The target is a bacterial four-helix bundle copper-binding protein.

Target sequence: MTLHVTSMLDTHPKGLGGLDRDRLAACIAACLECAATCTACADSCLGEDMVADMVRCIRLNADCADVCAATGAVLSRQTERDPALTRALLEACRTACKACGDECAMHGGMHEHCRVCAESCRRCEQACAELLASLG

Starting minibinder sequence: NREDRRKVDRILDWFERDFSRLLRDYEREARLYGGDGYEERRDAVIRFYRVAMRAFRKLLDEYDDPDIRRRVRRSARKIRNAFYRAFGEQ

The predicted pose of the binder on its target:
Amino acid sequence: MTLHVTSMLDTHPKGLGGLDRDRLAACIAACLECAATCTACADSCLGEDMVADMVRCIRLNADCADVCAATGAVLSRQTERDPALTRALLEACRTACKACGDECAMHGGMHEHCRVCAESCRRCEQACAELLASLG
Amino acid sequence: NREDRRKVDRILDWFERDFSRLLRDYEREARLYGGDGYEERRDAVIRFYRVAMRAFRKLLDEYDDPDIRRRVRRSARKIRNAFYRAFGEQ
Repeated sequence: MTLHVTSMLDTHPKGLGGLDRDRLAACIAACLECAATCTACADSCLGEDMVADMVRCIRLNADCADVCAATGAVLSRQTERDPALTRALLEACRTACKACGDECAMHGGMHEHCRVCAESCRRCEQACAELLASLG
Repeated sequence: NREDRRKVDRILDWFERDFSRLLRDYEREARLYGGDGYEERRDAVIRFYRVAMRAFRKLLDEYDDPDIRRRVRRSARKIRNAFYRAFGEQ
């Protein structure tokens, strides 16, 4: 199953308001993937025998999932885009992904789901940073 | 058994490589003036150290194999020594 992010951007009747198309598409896709991966990772952490050692990991995964889901949804909308809201969400999402990625990486040796999640978080962090850098 | 030994080796190799990477990032930032980025990296190294030591305790509780236990203790010593070098000899 394939996300149609670029197709939806290319067919938008109002265009992208000057946003970099490739960076926007990559960021939307990374956010949606990261939201799903963090949601699953938080639940996987709850299932571990060492769950008491993973409390921060669970919390950051939950926060990151929510922030990424919201960011991906808002970035998918172009009509009447609020530039200040876009920037604020990207900053928040980059921050959440960095914190979650770093925490998940710490647990990646003992827990493969944390290693996988850290990869998604790092990709999303970078995508947010690159889109932010492209804003005028 | 042999599968257990390989699994534990992969776990310990992960901790050693990732701790070394995180510590190098911290030491690079320590040459700069202090700030939020410096403190965040310091705190991350400290948290990583605690996570690693708890994981090693769990591995020692889980495995009776003498070869595994020796390997775990060796990794713990490596990481502890590196941590003290960075933080304990001010």

Every structure and every change in binding described here is a computational prediction, and none has been confirmed by measurement.

The first step makes the swap R10->E in helix 1 of the binder. Relative to the parent, meaning the best design so far, it leaves the predicted association with the target about the same. Neither the arginine nor the glutamate keeps up a contact with the target, which probably explains why even a reversal of charge matters so little. The starting design remains the parent.

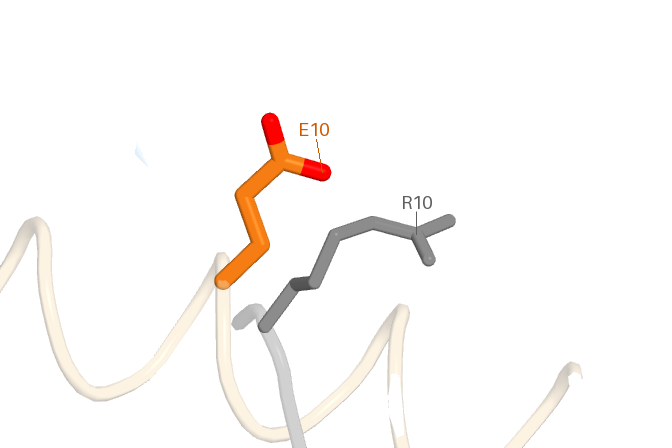
The R10->E swap, with the old side chain in gray and the new one in orange; target residues are blue in close-ups, but none is near enough to be drawn here. Only one of the repeated predictions is pictured each time, with dashes for its possible hydrogen bonds; the text follows the consensus of the predictions, so the two can differ.

Carrying I11->L in helix 1, the binder is expected to attach to the target far less firmly. In the parent, I11 rests against the target's G109 and M110, while the leucine variant cannot be placed on the target with confidence. The two side chains have the same size, but isoleucine branches next to the backbone and leucine one carbon farther out. A glycine leaves the target's backbone open to close approach, so exact shape may count for a great deal here. The parent keeps I11.

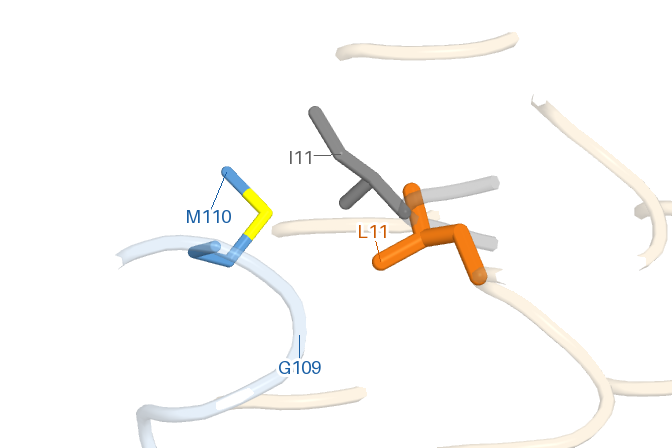
The I11->L swap beside the target's G109 and M110.

F15->L, when placed in the parent, shifts predicted binding unfavorably. F15 lies one turn along helix 1 from I11 and also presses against the target's M110, whereas leucine finds no lasting contact. Aromatic rings pair well with the polarizable, sulfur-containing side chain of methionine, and the smaller leucine seems unable to span the gap. The swap is dropped.

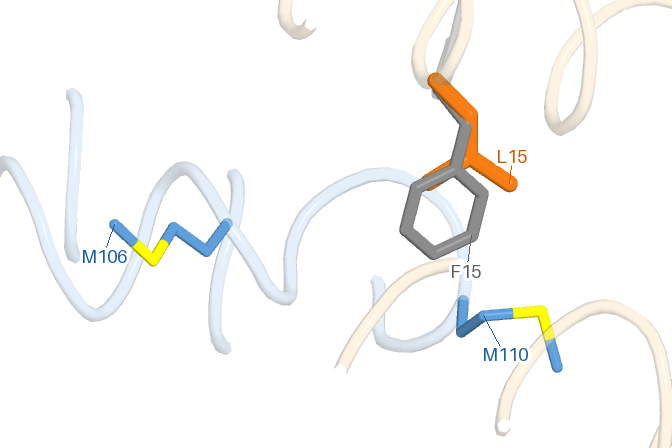
The F15->L swap with the target's M106 and M110.

Were the binder to take on R47->K in helix 2, the predicted result would be a large loss of binding. R47 forms a salt bridge with the target's E103 and lies against its M106 and R56, despite sharing a positive charge with the latter. The lysine variant yields no reliable bound arrangement, so its contacts cannot be read. Since lysine is positive too, charge alone appears insufficient, and arginine's longer reach and flat guanidinium group may be what suit this spot. R47 stays.

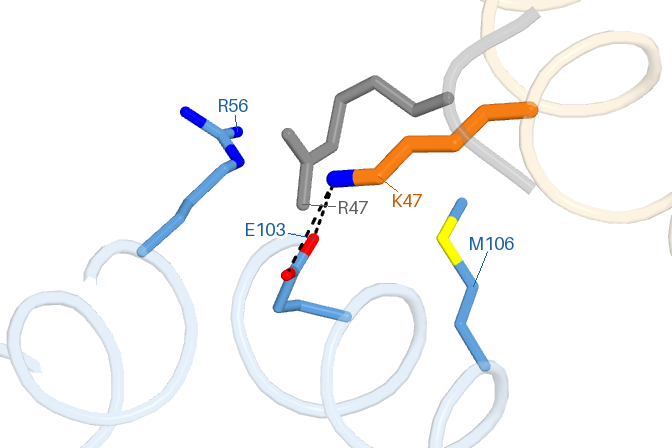
The R47->K swap among the target's R56, E103 and M106.

With W14->Q in helix 1, computed binding comes out far weaker than for the parent. W14 donates a hydrogen bond to the backbone of the target's A105 and spreads across its G108, G109 and R115. With glutamine, the binder's position on the target becomes uncertain. Glutamine can also donate a hydrogen bond, but it lacks the broad, rigid ring that probably lets tryptophan cover the flat surface left by neighboring glycines. The tryptophan is retained.

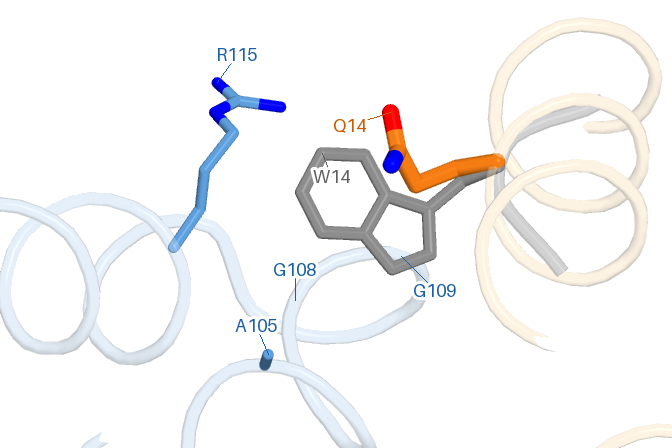
The W14->Q variant laid onto the parent's pose, with the target's A105, G108, G109 and R115.

The L22->F variant looks, in the prediction, like a far better binder than the parent. L22, farther along helix 1, has no consistent contact with the target, but phenylalanine settles against the target's D102, A105 and M106. The larger ring probably fills a space that leucine leaves open, burying nonpolar surface on the alanine and methionine. This variant becomes the parent, and F22 is carried forward.

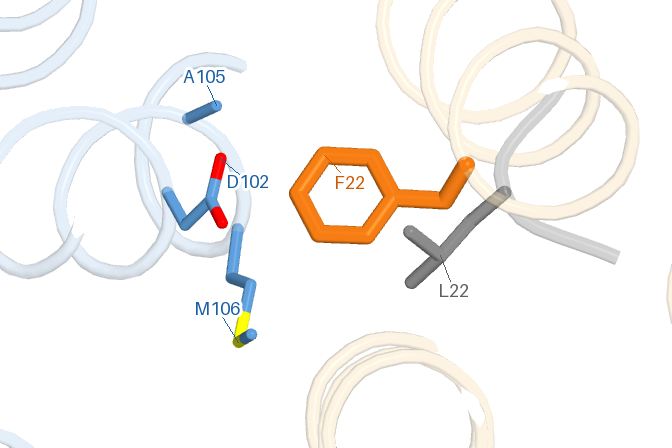
The L22->F swap facing the target's D102, A105 and M106.

Relative to this new parent, A44->M in helix 2 weakens the modelled association with the target. A44 only grazes the target's M106, while methionine lies against both M106 and D102. The added contact does not account for the loss. The long side chain might crowd the patch that the binder's F22 now occupies, or shield the target's aspartate from water without offering it a polar partner. The parent keeps its alanine.

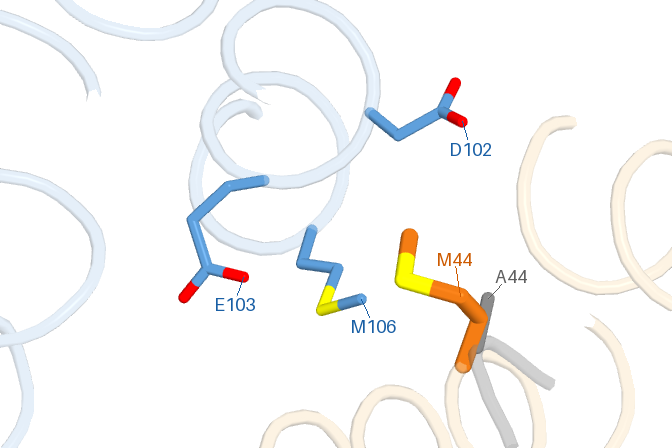
The A44->M swap near the target's D102, E103 and M106.

Carrying R47->V, the binder is predicted to hold the target much less firmly. Valine still meets the target's M106, but gives up the salt bridge with E103 and the contact with R56. Along helix 2, the binder's V51, K58 and L59 also come away from the target's H107, M50 and M110, respectively. Helix 1 gains contacts, as W14 reaches the target's A118, D18 forms a salt bridge with its R122, and R21 leans on that same arginine.

This pattern suggests that the binder tilts toward helix 1. Neither those gains nor relief from the like charge of the target's R56 appears to make up for the missing arginine, and the swap is discarded.

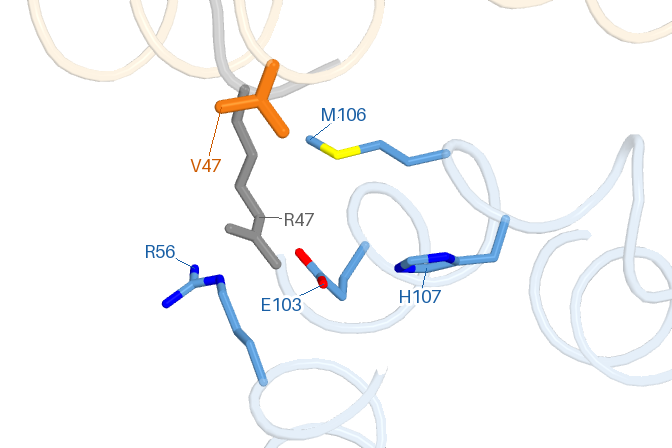
The R47->V swap with the target's R56, E103, M106 and H107.

A55->R, when placed in helix 2 of the parent, shifts computed binding sharply for the worse. Both alanine and arginine touch the target's M110, but with arginine the binder's L59 loses M110 and its V51 loses the target's H107. A new salt bridge between the binder's K58 and the target's D53 does not rescue the variant. A likely reading is that the bulky side chain props the surfaces apart where alanine lets them close. A55 stays.

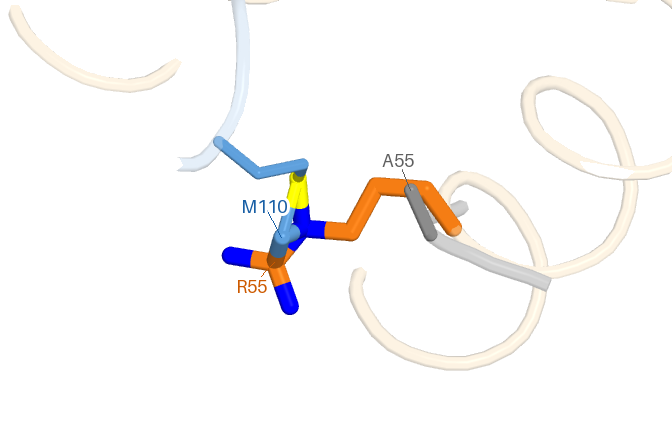
The A55->R swap next to the target's M110.

Were the binder to take on K58->R in helix 2, the expected result would be an improvement in binding. K58 lies along the target's M50, and arginine preserves that contact while adding a salt bridge with the target's D53. Its longer reach and forked tip plausibly let it serve both partners at once. Elsewhere, the binder's W14 loses its packing against the target's A105, though the hydrogen bond remains. R58 joins F22 in the parent.

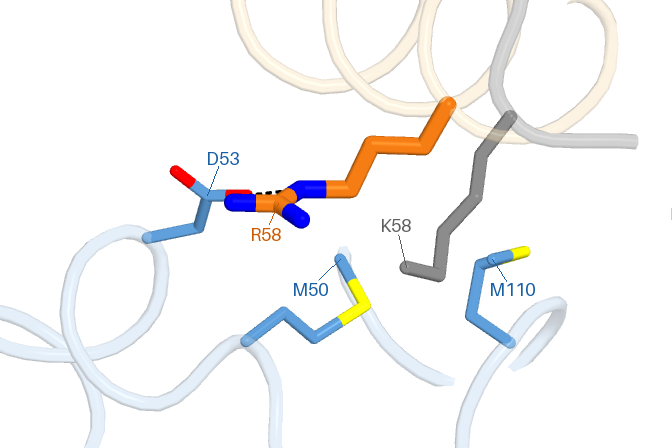
The K58->R swap with the target's M50, D53 and M110.

With F22->L, predicted binding comes out much weaker than for the parent. This step restores the starting residue in helix 1, and its contacts with the target's D102, A105 and M106 disappear. Reversing a swap tests whether it still matters after other changes, and the ring appears to remain important with R58 present. F22 is kept.

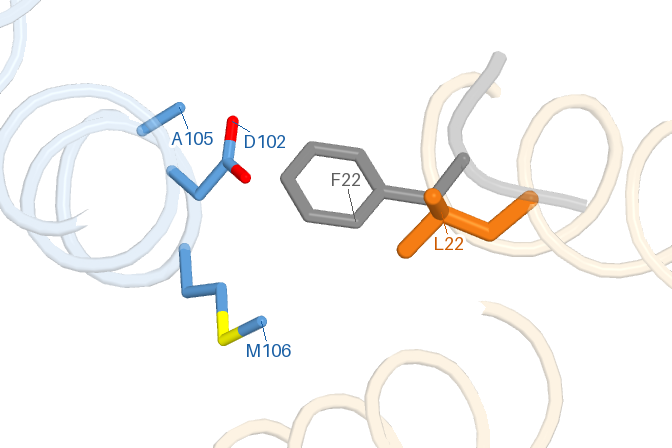
The F22->L swap beside the target's D102, A105 and M106.

The A55->V variant is modelled as a far worse binder than the parent. Valine maintains the contact with the target's M110, but the binder's L59 again parts from that methionine, and its V51 parts from the target's M106. The binder's W14 does regain its packing against the target's A105. As with arginine at this position, extra bulk seems to cost the neighbors their fit, and valine's branched shape is also less suited to a helix. The parent is unchanged.

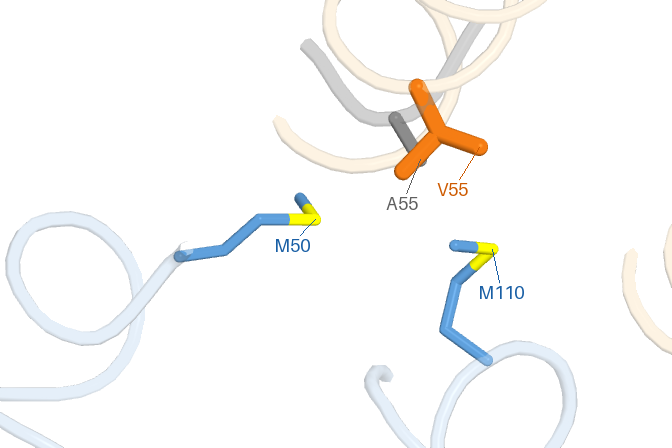
The A55->V swap near the target's M50 and M110.

Relative to the parent, F22->D weakens the predicted association. Aspartate holds none of the ring's contacts with the target's D102, A105 and M106, as might be expected of a short, negative side chain facing an acid and nonpolar surface. The binder also loses the hydrogen bond from W14 to the target's A105 and the salt bridge from R54 to its D53, although the binder's R41 is no longer close to the like-charged K98 of the target. The contacts do not explain why this loss is milder than with leucine. Phenylalanine stays.

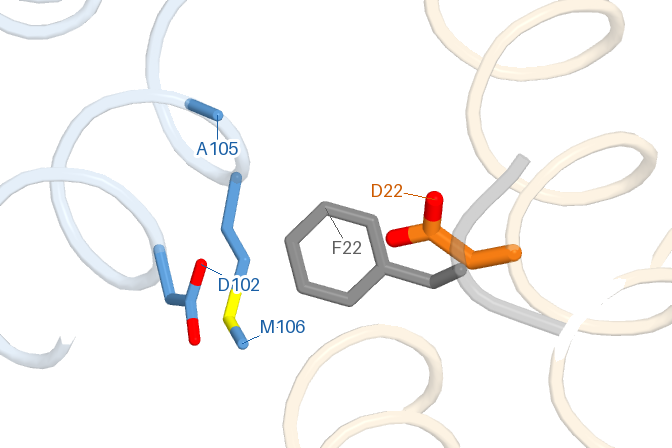
The F22->D swap with the target's D102, A105 and M106.

Carrying D18->E in helix 1, the binder is expected to attach more firmly. D18 merely brushes the target's A105, whereas glutamate forms a salt bridge with the target's R122. The charge is unchanged, so the benefit probably comes from the extra methylene group, which brings the carboxylate within easy reach of the arginine.

Other contacts adjust as well. The binder's W14 packs against the target's A105 again, its E40 comes near the like-charged D102 of the target, and its R47 stops packing against the target's E103 while keeping their salt bridge. E18 is carried forward with F22 and R58.

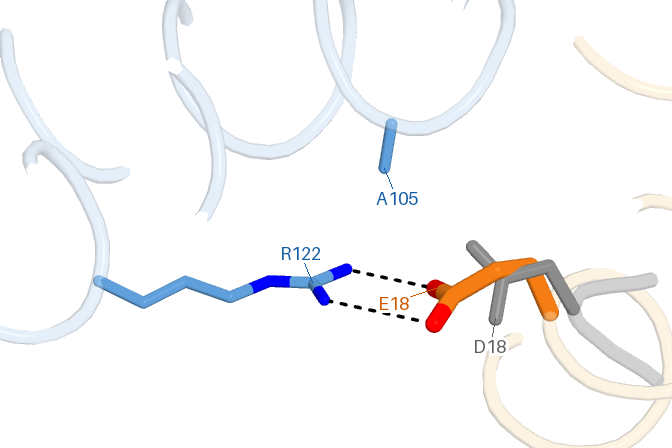
The D18->E swap with the target's A105 and R122.

L59->Y, when placed in helix 2 of this parent, causes a large unfavorable shift in predicted binding. Leucine sits against the target's M110, but tyrosine hardly meets it despite being larger. Its rigid ring and polar hydroxyl may be unable to settle where the compact, nonpolar leucine does. The swap is set aside.

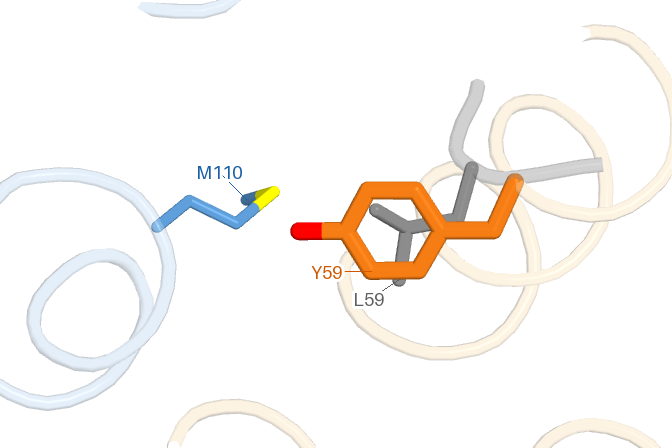
The L59->Y swap beside the target's M110.

Were the binder to take on A55->S, the computed result would be essentially no change in binding. Serine touches the target's M110 as alanine does, and the surrounding contacts hold. Taken with the arginine and valine steps, this suggests that small size is the main requirement here and that a hydroxyl is tolerated. With no clear gain, the parent keeps A55.

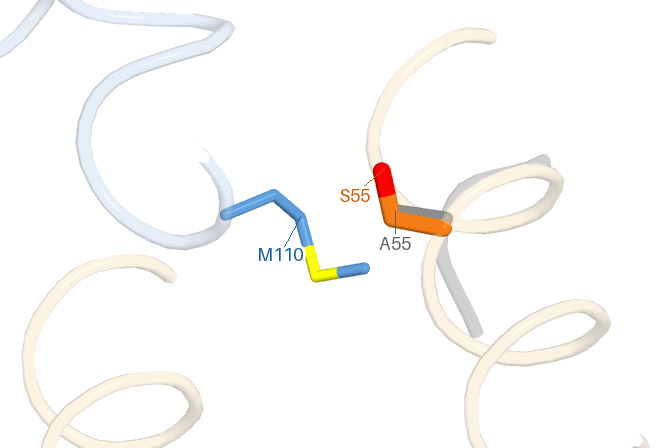
The A55->S swap next to the target's M110.

With R54->H in helix 2, modelled binding comes out about equal to the parent's. R54 lies against the target's D53 and forms a salt bridge with it, and histidine offers that aspartate a hydrogen bond instead. This may be enough because the binder's R58 also supplies D53 with a positive partner. The parent retains R54.

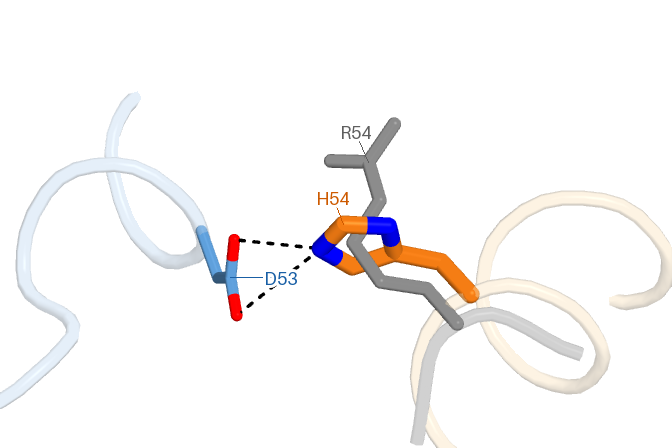
The R54->H swap facing the target's D53.

The best design overall carries D18->E, L22->F and K58->R. It is predicted to bind far better than the starting design, and its interface is modelled with confidence.

Final sequence: NREDRRKVDRILDWFEREFSRFLRDYEREARLYGGDGYEERRDAVIRFYRVAMRAFRRLLDEYDDPDIRRRVRRSARKIRNAFYRAFGEQ

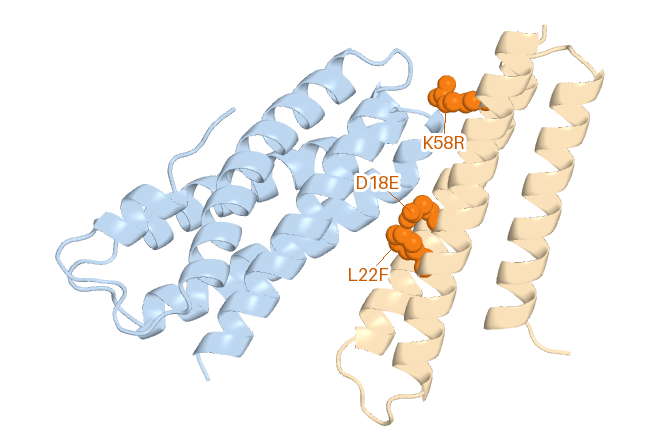
The whole final complex, with the target in pale blue, the binder in pale orange and the side chains that differ from the start as orange spheres.

The predictions favor a binder that fits closely around the target's M106 and M110 and covers the glycines between them. On the binder's helix 1, that means isoleucine at 11 and phenylalanine at 15 against M110, tryptophan at 14 across the glycines, and phenylalanine at 22 against the target's D102, A105 and M106. On helix 2, it means leucine at 59 and a small residue, alanine or serine, at 55, both facing M110. The binder's F48 and V51 add nonpolar contact with M106, though no step tests them.

Around this core, the predictions favor long charged side chains on the binder: E18 for the target's R122, R47 for its E103 and R58 for its D53. Position 54 accepts arginine or histidine, and position 10 tolerates either charge. They argue against adding bulk at 44, going larger than serine at 55, putting tyrosine at 59, removing the rings at 14, 15 or 22, and assuming that a similar residue can stand in for I11 or R47.